Interviewer: The target is a 4Fe-4S Mo/W bis-MGD-type domain-containing protein from Clostridia, possibly just one domain of it: MTQTKQIICTVCPMGCSITVTGEEGKALECTGHSCPRGERYARSEYEAPVRLLTTVVKTKGHPDTPLLAARTDAAVPKELLFQCMELVKNLEVSAPVHQGDVLLENIAGTGRNLIASADYL

The starting design is a 70-residue minibinder: SPNELYNKMEKEAIKLYLKLKKQGKSDEEIADAIAILWIKIIKDMGYKSPNKDELFIAGMGLVIILNYLN

The predicted pose of the binder on its target:
Amino acid sequence: MTQTKQIICTVCPMGCSITVTGEEGKALECTGHSCPRGERYARSEYEAPVRLLTTVVKTKGHPDTPLLAARTDAAVPKELLFQCMELVKNLEVSAPVHQGDVLLENIAGTGRNLIASADYL
Amino acid sequence: SPNELYNKMEKEAIKLYLKLKKQGKSDEEIADAIAILWIKIIKDMGYKSPNKDELFIAGMGLVIILNYLN
Repeated sequence: MTQTKQIICTVCPMGCSITVTGEEGKALECTGHSCPRGERYARSEYEAPVRLLTTVVKTKGHPDTPLLAARTDAAVPKELLFQCMELVKNLEVSAPVHQGDVLLENIAGTGRNLIASADYL
Repeated sequence: SPNELYNKMEKEAIKLYLKLKKQGKSDEEIADAIAILWIKIIKDMGYKSPNKDELFIAGMGLVIILNYLN
């Protein structure tokens, strides 16, 4: 059956509220967009939403400094973000860590890596 | 312990998210409030905190996840 979602376009400062009507995983109609870029964004968001995961991970090596900023190296499927965070909760990384180091490979089967956003030496 | 810290940070951030979301606060306002809350929790437990910008970015990450689940 068809369904409708409201998607706020982030392509430009206008912040258009785009209404997407479609089936499971397939966008059929878009209204409310001001430009073709907004339409493409809204269709893609409806069909395969992705987000960068940004978080902190637990560390080992300096007892007074137990956290390190981390992110995925590219956007991951939005539907897998919770599963990614469950893996992060169980992760502990040891010094030394350099910015960009892979902390967890192929997180939740996404093909993306969790990487350090900062040094932890 | 780091596990106790992490669990408290998560639990308290979810509570704050739900409260501020009900009040109609923006994602950025919620992430900012979470970052401030996390700094306090970390320091109260005797740890050195990541800088606020890092915690804000992590807070935005949590807000995005919670928006999807709710």

Where do they meet?

Designer: The binder's first helix lies against target V56, K58, P66, L67 and K89, and a loop reaches target D64. Its third helix crosses the target's T54 and T55 strand toward the helix spanning K78 to M85. All structures and binding effects here are computed predictions, not laboratory measurements.

Interviewer: What does I to L at binder position 57 do?

Designer: This third-helix isoleucine touches target T54 and hydrogen-bonds to it through the backbone. Leucine is predicted to stabilize the complex and becomes the running best. Both interactions persist, while binder G61 loses its bond to T54, so the contacts don't explain the gain.

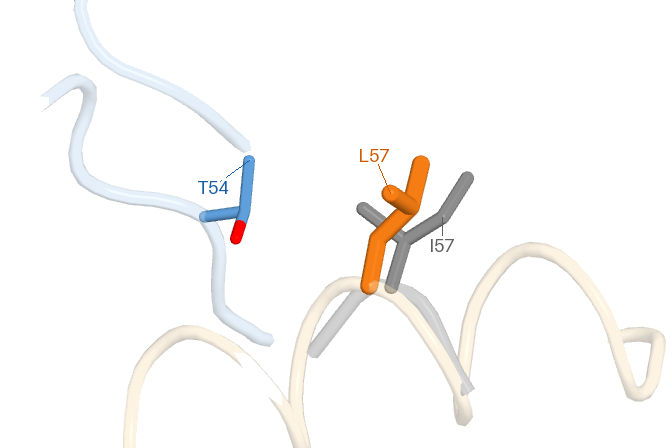
I to L at position 57 beside target T54, with the old side chain gray, the new one orange and target residues blue. Only one of the repeated predictions is pictured each time, with dashes for its possible hydrogen bonds; only those that persist from model to model count as bonds in the text.

Interviewer: With leucine carried forward, what about A to V at 58?

Designer: The alanine, also in the third helix, rests against target T55. Valine brings a large predicted loss. It still touches T55, but binder P50 and E54 lose target L67 and A69, respectively. Extra bulk probably disturbs how the helix sits.

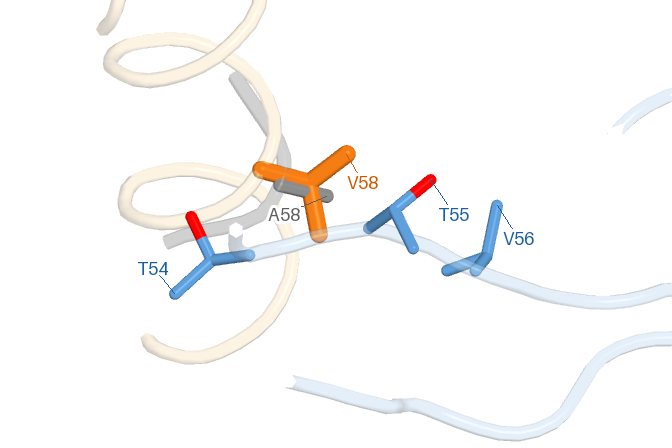
A to V at position 58, with target T54, T55 and V56.

Interviewer: And P to E at 50?

Designer: This loop proline leans on target L67. The mutation is predicted to destabilize the complex. Glutamate finds no lasting partner, the binder shifts, and its K48 loses a salt bridge to target D64. Proline's rigid, nonpolar ring may both shape the loop and suit L67.

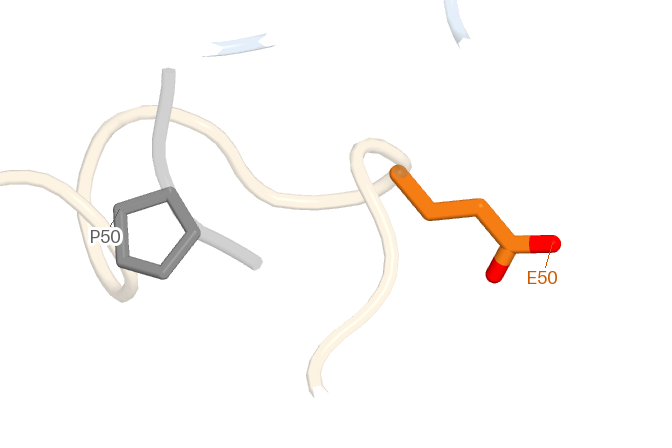
P to E at position 50, with the old binder overlaid on the new pose.

Interviewer: How about L to E at 57 with A to I at 58?

Designer: The original pair touches target T54 and T55. The prediction is about level, so the running best stays. However, the binder sits differently: glutamate has no consistent contact, and isoleucine only grazes target V56. That says little about whether either fits the original arrangement.

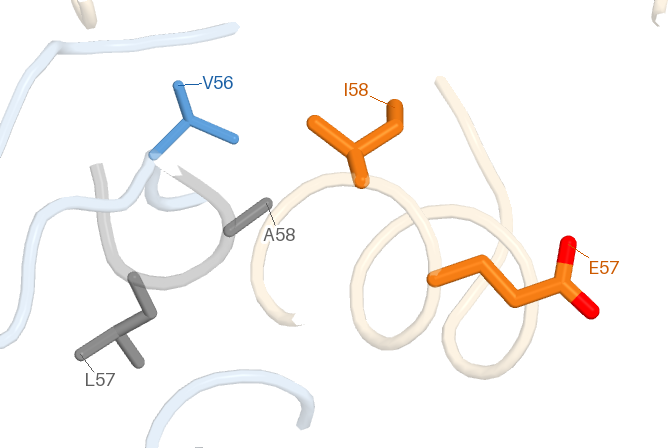
L to E at 57 and A to I at 58 near target V56, with the old binder overlaid on the new pose.

Interviewer: What about A to K at 58?

Designer: Replacing the alanine against target T55 gives a predicted loss. Lysine hydrogen-bonds to T55 and reaches target V56, but binder L57 loses its backbone bond to target T54, and binder E10 nears the like-charged target E86. Those costs may outweigh the additions.

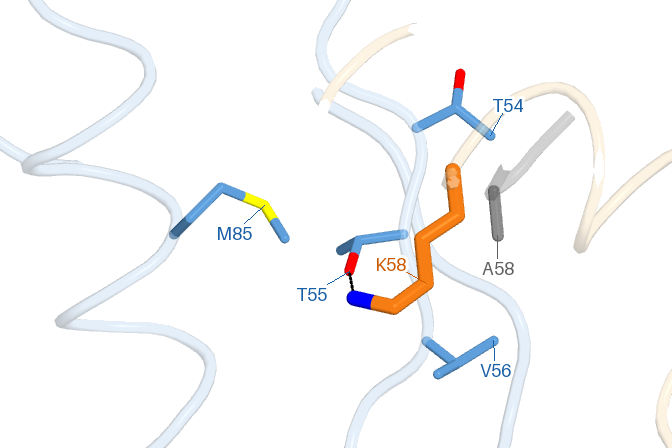
A to K at position 58, with target T54, T55, V56 and M85.

Interviewer: And K to R at 48 with A to T at 58?

Designer: The loop lysine meets target D64 with a salt bridge and a backbone hydrogen bond, while alanine touches target T55. This variant is predicted to destabilize the complex greatly. Arginine keeps the backbone bond without the salt bridge, and threonine stays against T55. Its branching may crowd the site, though neither mutation is isolated.

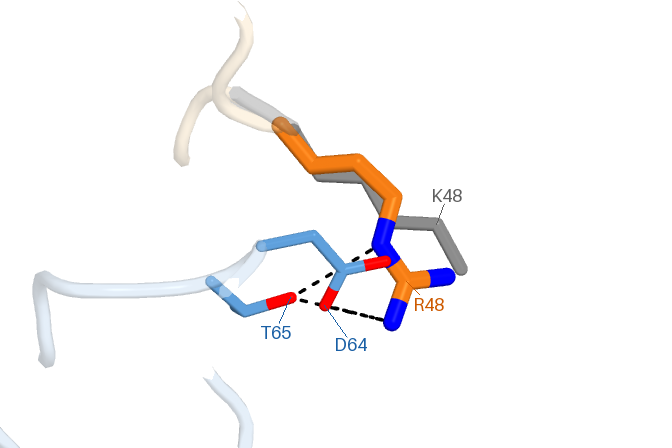
K to R at position 48, with target D64 and T65.

Interviewer: What happens with Y to F at 6 and G to S at 61?

Designer: The first-helix tyrosine contacts target K58 and K89, and the third-helix glycine just brushes target T54. The pair gives a predicted gain and joins the running best. Phenylalanine adds target V56, and serine hydrogen-bonds to T54's backbone. Better nonpolar packing, the new bond or a less flexible helix could each contribute.

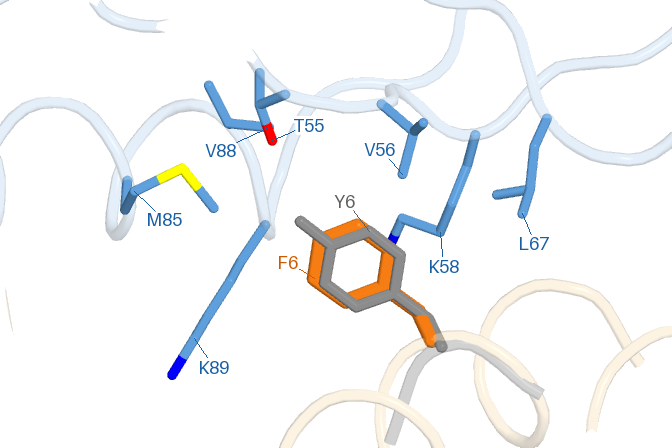
Y to F at position 6, with target residues including V56, K58 and K89.

Interviewer: From there, L to F at 5 with K to Y at 48?

Designer: The first-helix leucine touches target P66 and L67, and the lysine holds target D64. The predicted loss is large. The binder adopts another orientation, with phenylalanine lacking a stable contact and tyrosine against P66. Added bulk or the missing charge pair could be responsible.

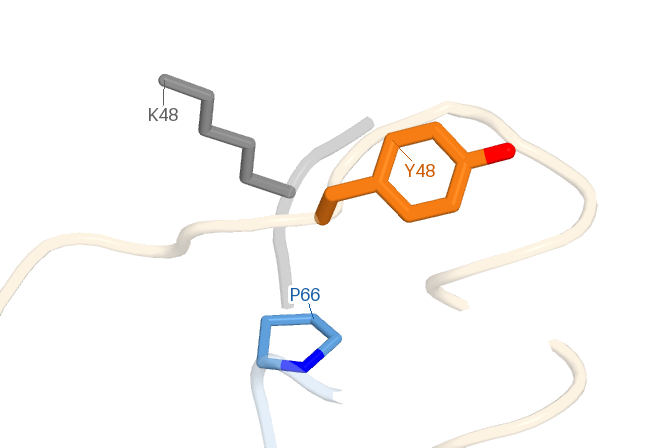
K to Y at position 48 near target P66, with the old binder overlaid on the new pose.

Interviewer: How about F to L at 6 with E to W at 10?

Designer: Phenylalanine touches target V56, K58 and K89, and glutamate, one turn along, forms a salt bridge with K89. Predicted stability hardly changes, so neither mutation is kept. Leucine retains only K58, while tryptophan lies against target M85 and K89. New packing may offset what is lost.

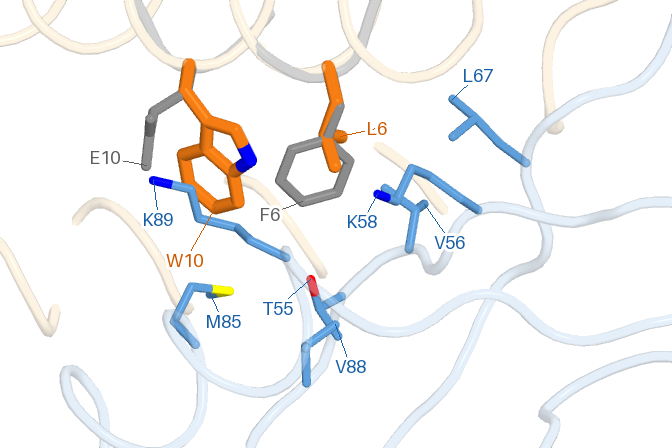
F to L at 6 and E to W at 10, with target residues including K58, M85 and K89.

Interviewer: And F to V at 6 alone?

Designer: Replacing the ring that spans target V56, K58 and K89 is predicted to be about neutral, and phenylalanine stays. Valine reaches only K58, but binder L57 and S61 gain hydrogen bonds to target T54, perhaps compensating.

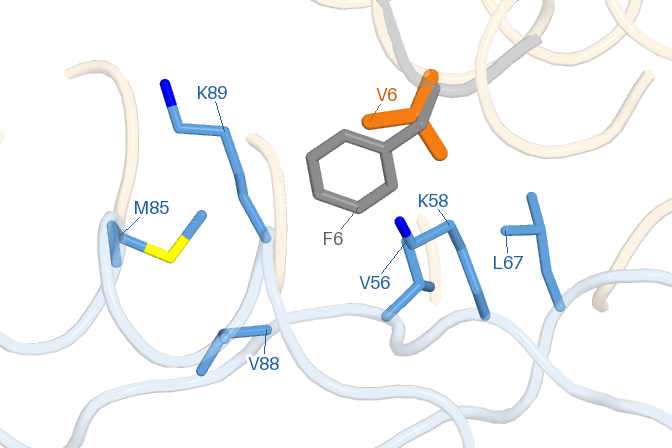
F to V at position 6, with target residues including V56, K58 and K89.

Interviewer: What about L to V at 57 with I to P at 64?

Designer: Leucine touches target T54, and isoleucine touches target R51 and K78. This variant is predicted to destabilize the complex severely. Valine keeps T54, but proline makes no lasting contact. Lacking a backbone amide hydrogen, it may disrupt the third helix, although valine could share the blame.

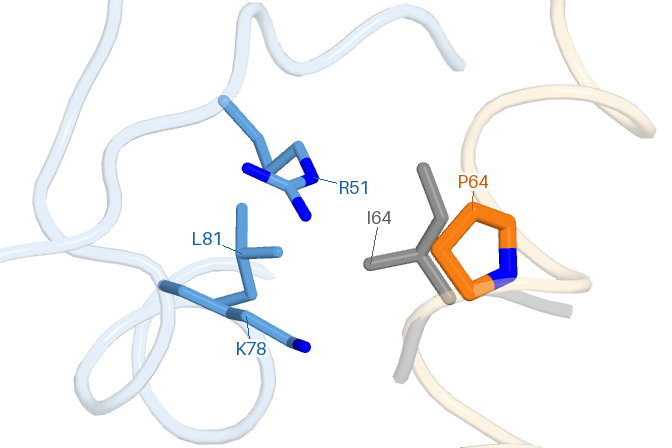
I to P at position 64, with target R51, K78 and L81.

Interviewer: And A to R at 58?

Designer: Exchanging the methyl group beside target T55 produces a large predicted loss. Arginine touches target T54, T55 and V56 and hydrogen-bonds to T55. Yet binder L5 loses target P66, and binder E10 approaches target E86, suggesting that accommodating arginine strains the interface elsewhere.

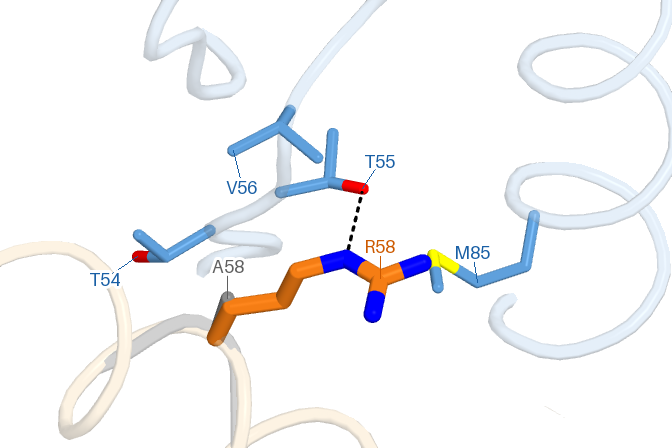
A to R at position 58, with target T54, T55, V56 and M85.

Interviewer: How does L to V at 55 with A to H at 58 fare?

Designer: This third-helix leucine only skims target V56, while alanine meets target T55. The predicted loss is again large. Valine has no regular partner, and histidine bonds to target T54's backbone while contacting target T55, V56 and M85. Crowding is plausible, but the two effects aren't separated.

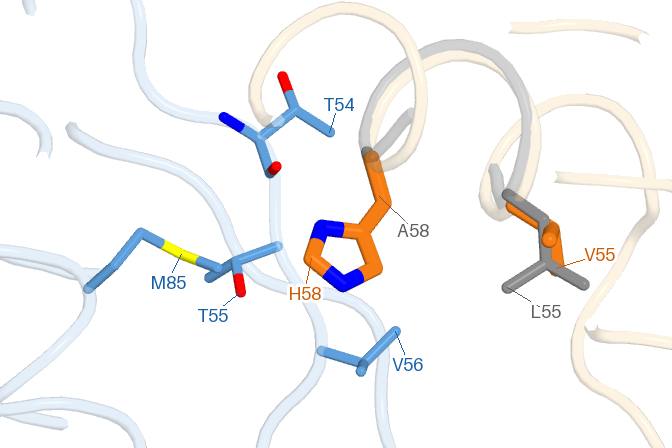
L to V at 55 and A to H at 58, with target T54, T55, V56 and M85.

Interviewer: What about I to L at 42?

Designer: This second-helix isoleucine touches target L67. The prediction is essentially unchanged, and the running best stands. Leucine makes the same contact, so either nonpolar shape seems adequate.

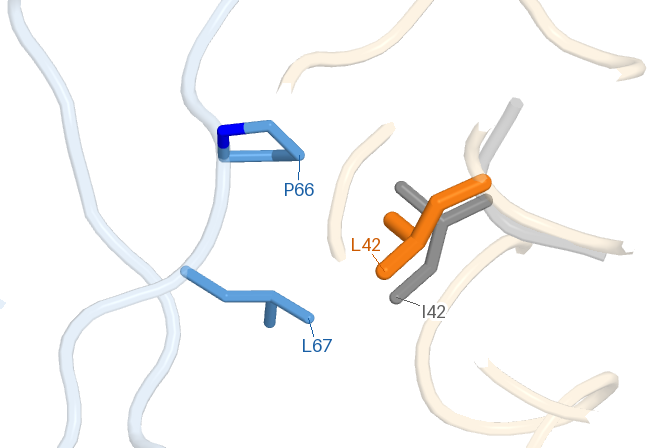
I to L at position 42, with target P66 and L67.

Interviewer: And K to R at 48 with I to E at 64?

Designer: Lysine pairs with target D64, and isoleucine lies against target R51 and K78. The variant is predicted to be about even and isn't kept. Arginine loses the D64 salt bridge, while glutamate forms bridges with R51 and K78. These changes may cancel.

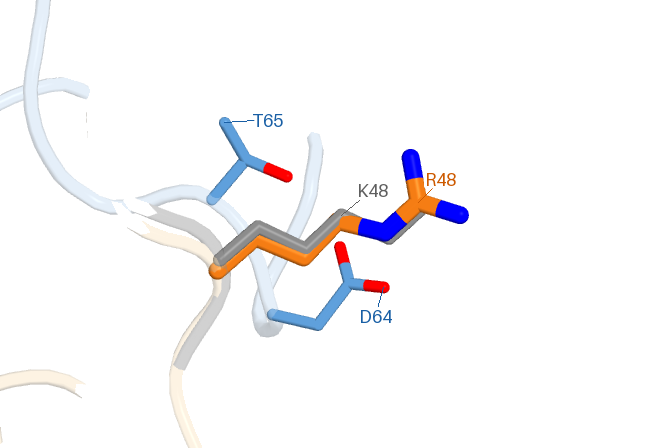
K to R at position 48, with target D64 and T65.

Interviewer: What about A to I at 58 by itself?

Designer: This replacement for the alanine facing target T55 is predicted to destabilize the complex. Isoleucine touches target T54 and T55, but binder I42 and P50 both lose target L67. Room again seems limited in this orientation, although size alone doesn't explain how severe each loss is.

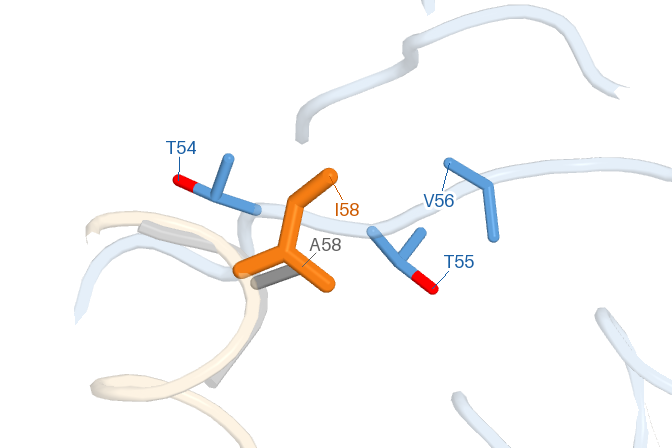
A to I at position 58, with target T54, T55 and V56.

Interviewer: Which design comes out best overall?

Designer: The one combining Y to F at 6, I to L at 57 and G to S at 61, a large predicted gain over the start: SPNELFNKMEKEAIKLYLKLKKQGKSDEEIADAIAILWIKIIKDMGYKSPNKDELFLAGMSLVIILNYLN

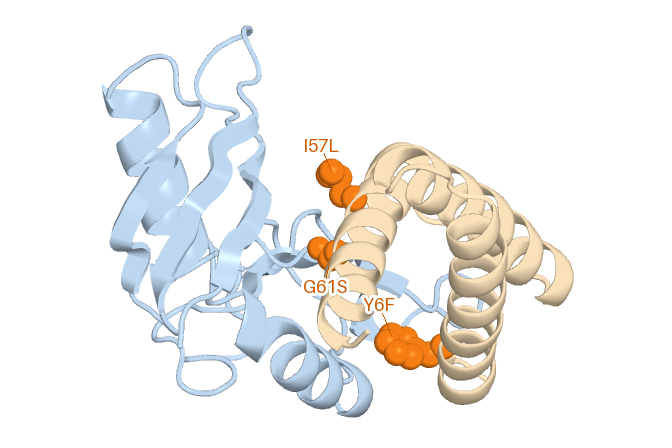
The final complex, with the target pale blue, the binder pale orange and side chains that differ from the start as orange spheres.

Interviewer: What does this target want from a binder?

Designer: The predictions favor a design that covers target L67 with nonpolar binder L5, M9, I42 and P50, and the patch around target F82 with binder I65 and L69, though several of these are never varied. Binder K48 and E10 supply opposite charges to target D64 and K89. Along the target's T54 and T55 strand, they favor leucine at binder 57, alanine at 58 and serine at 61, the serine assessed together with phenylalanine at 6.

Binder positions 6 and 42 tolerate other nonpolar side chains, and 64 accepts glutamate in a paired change. The predictions argue against glutamate at 50 and, less certainly, proline at 64 or aromatics at both 5 and 48. Most consistently, they favor keeping binder position 58 small, even when a larger side chain offers more contacts.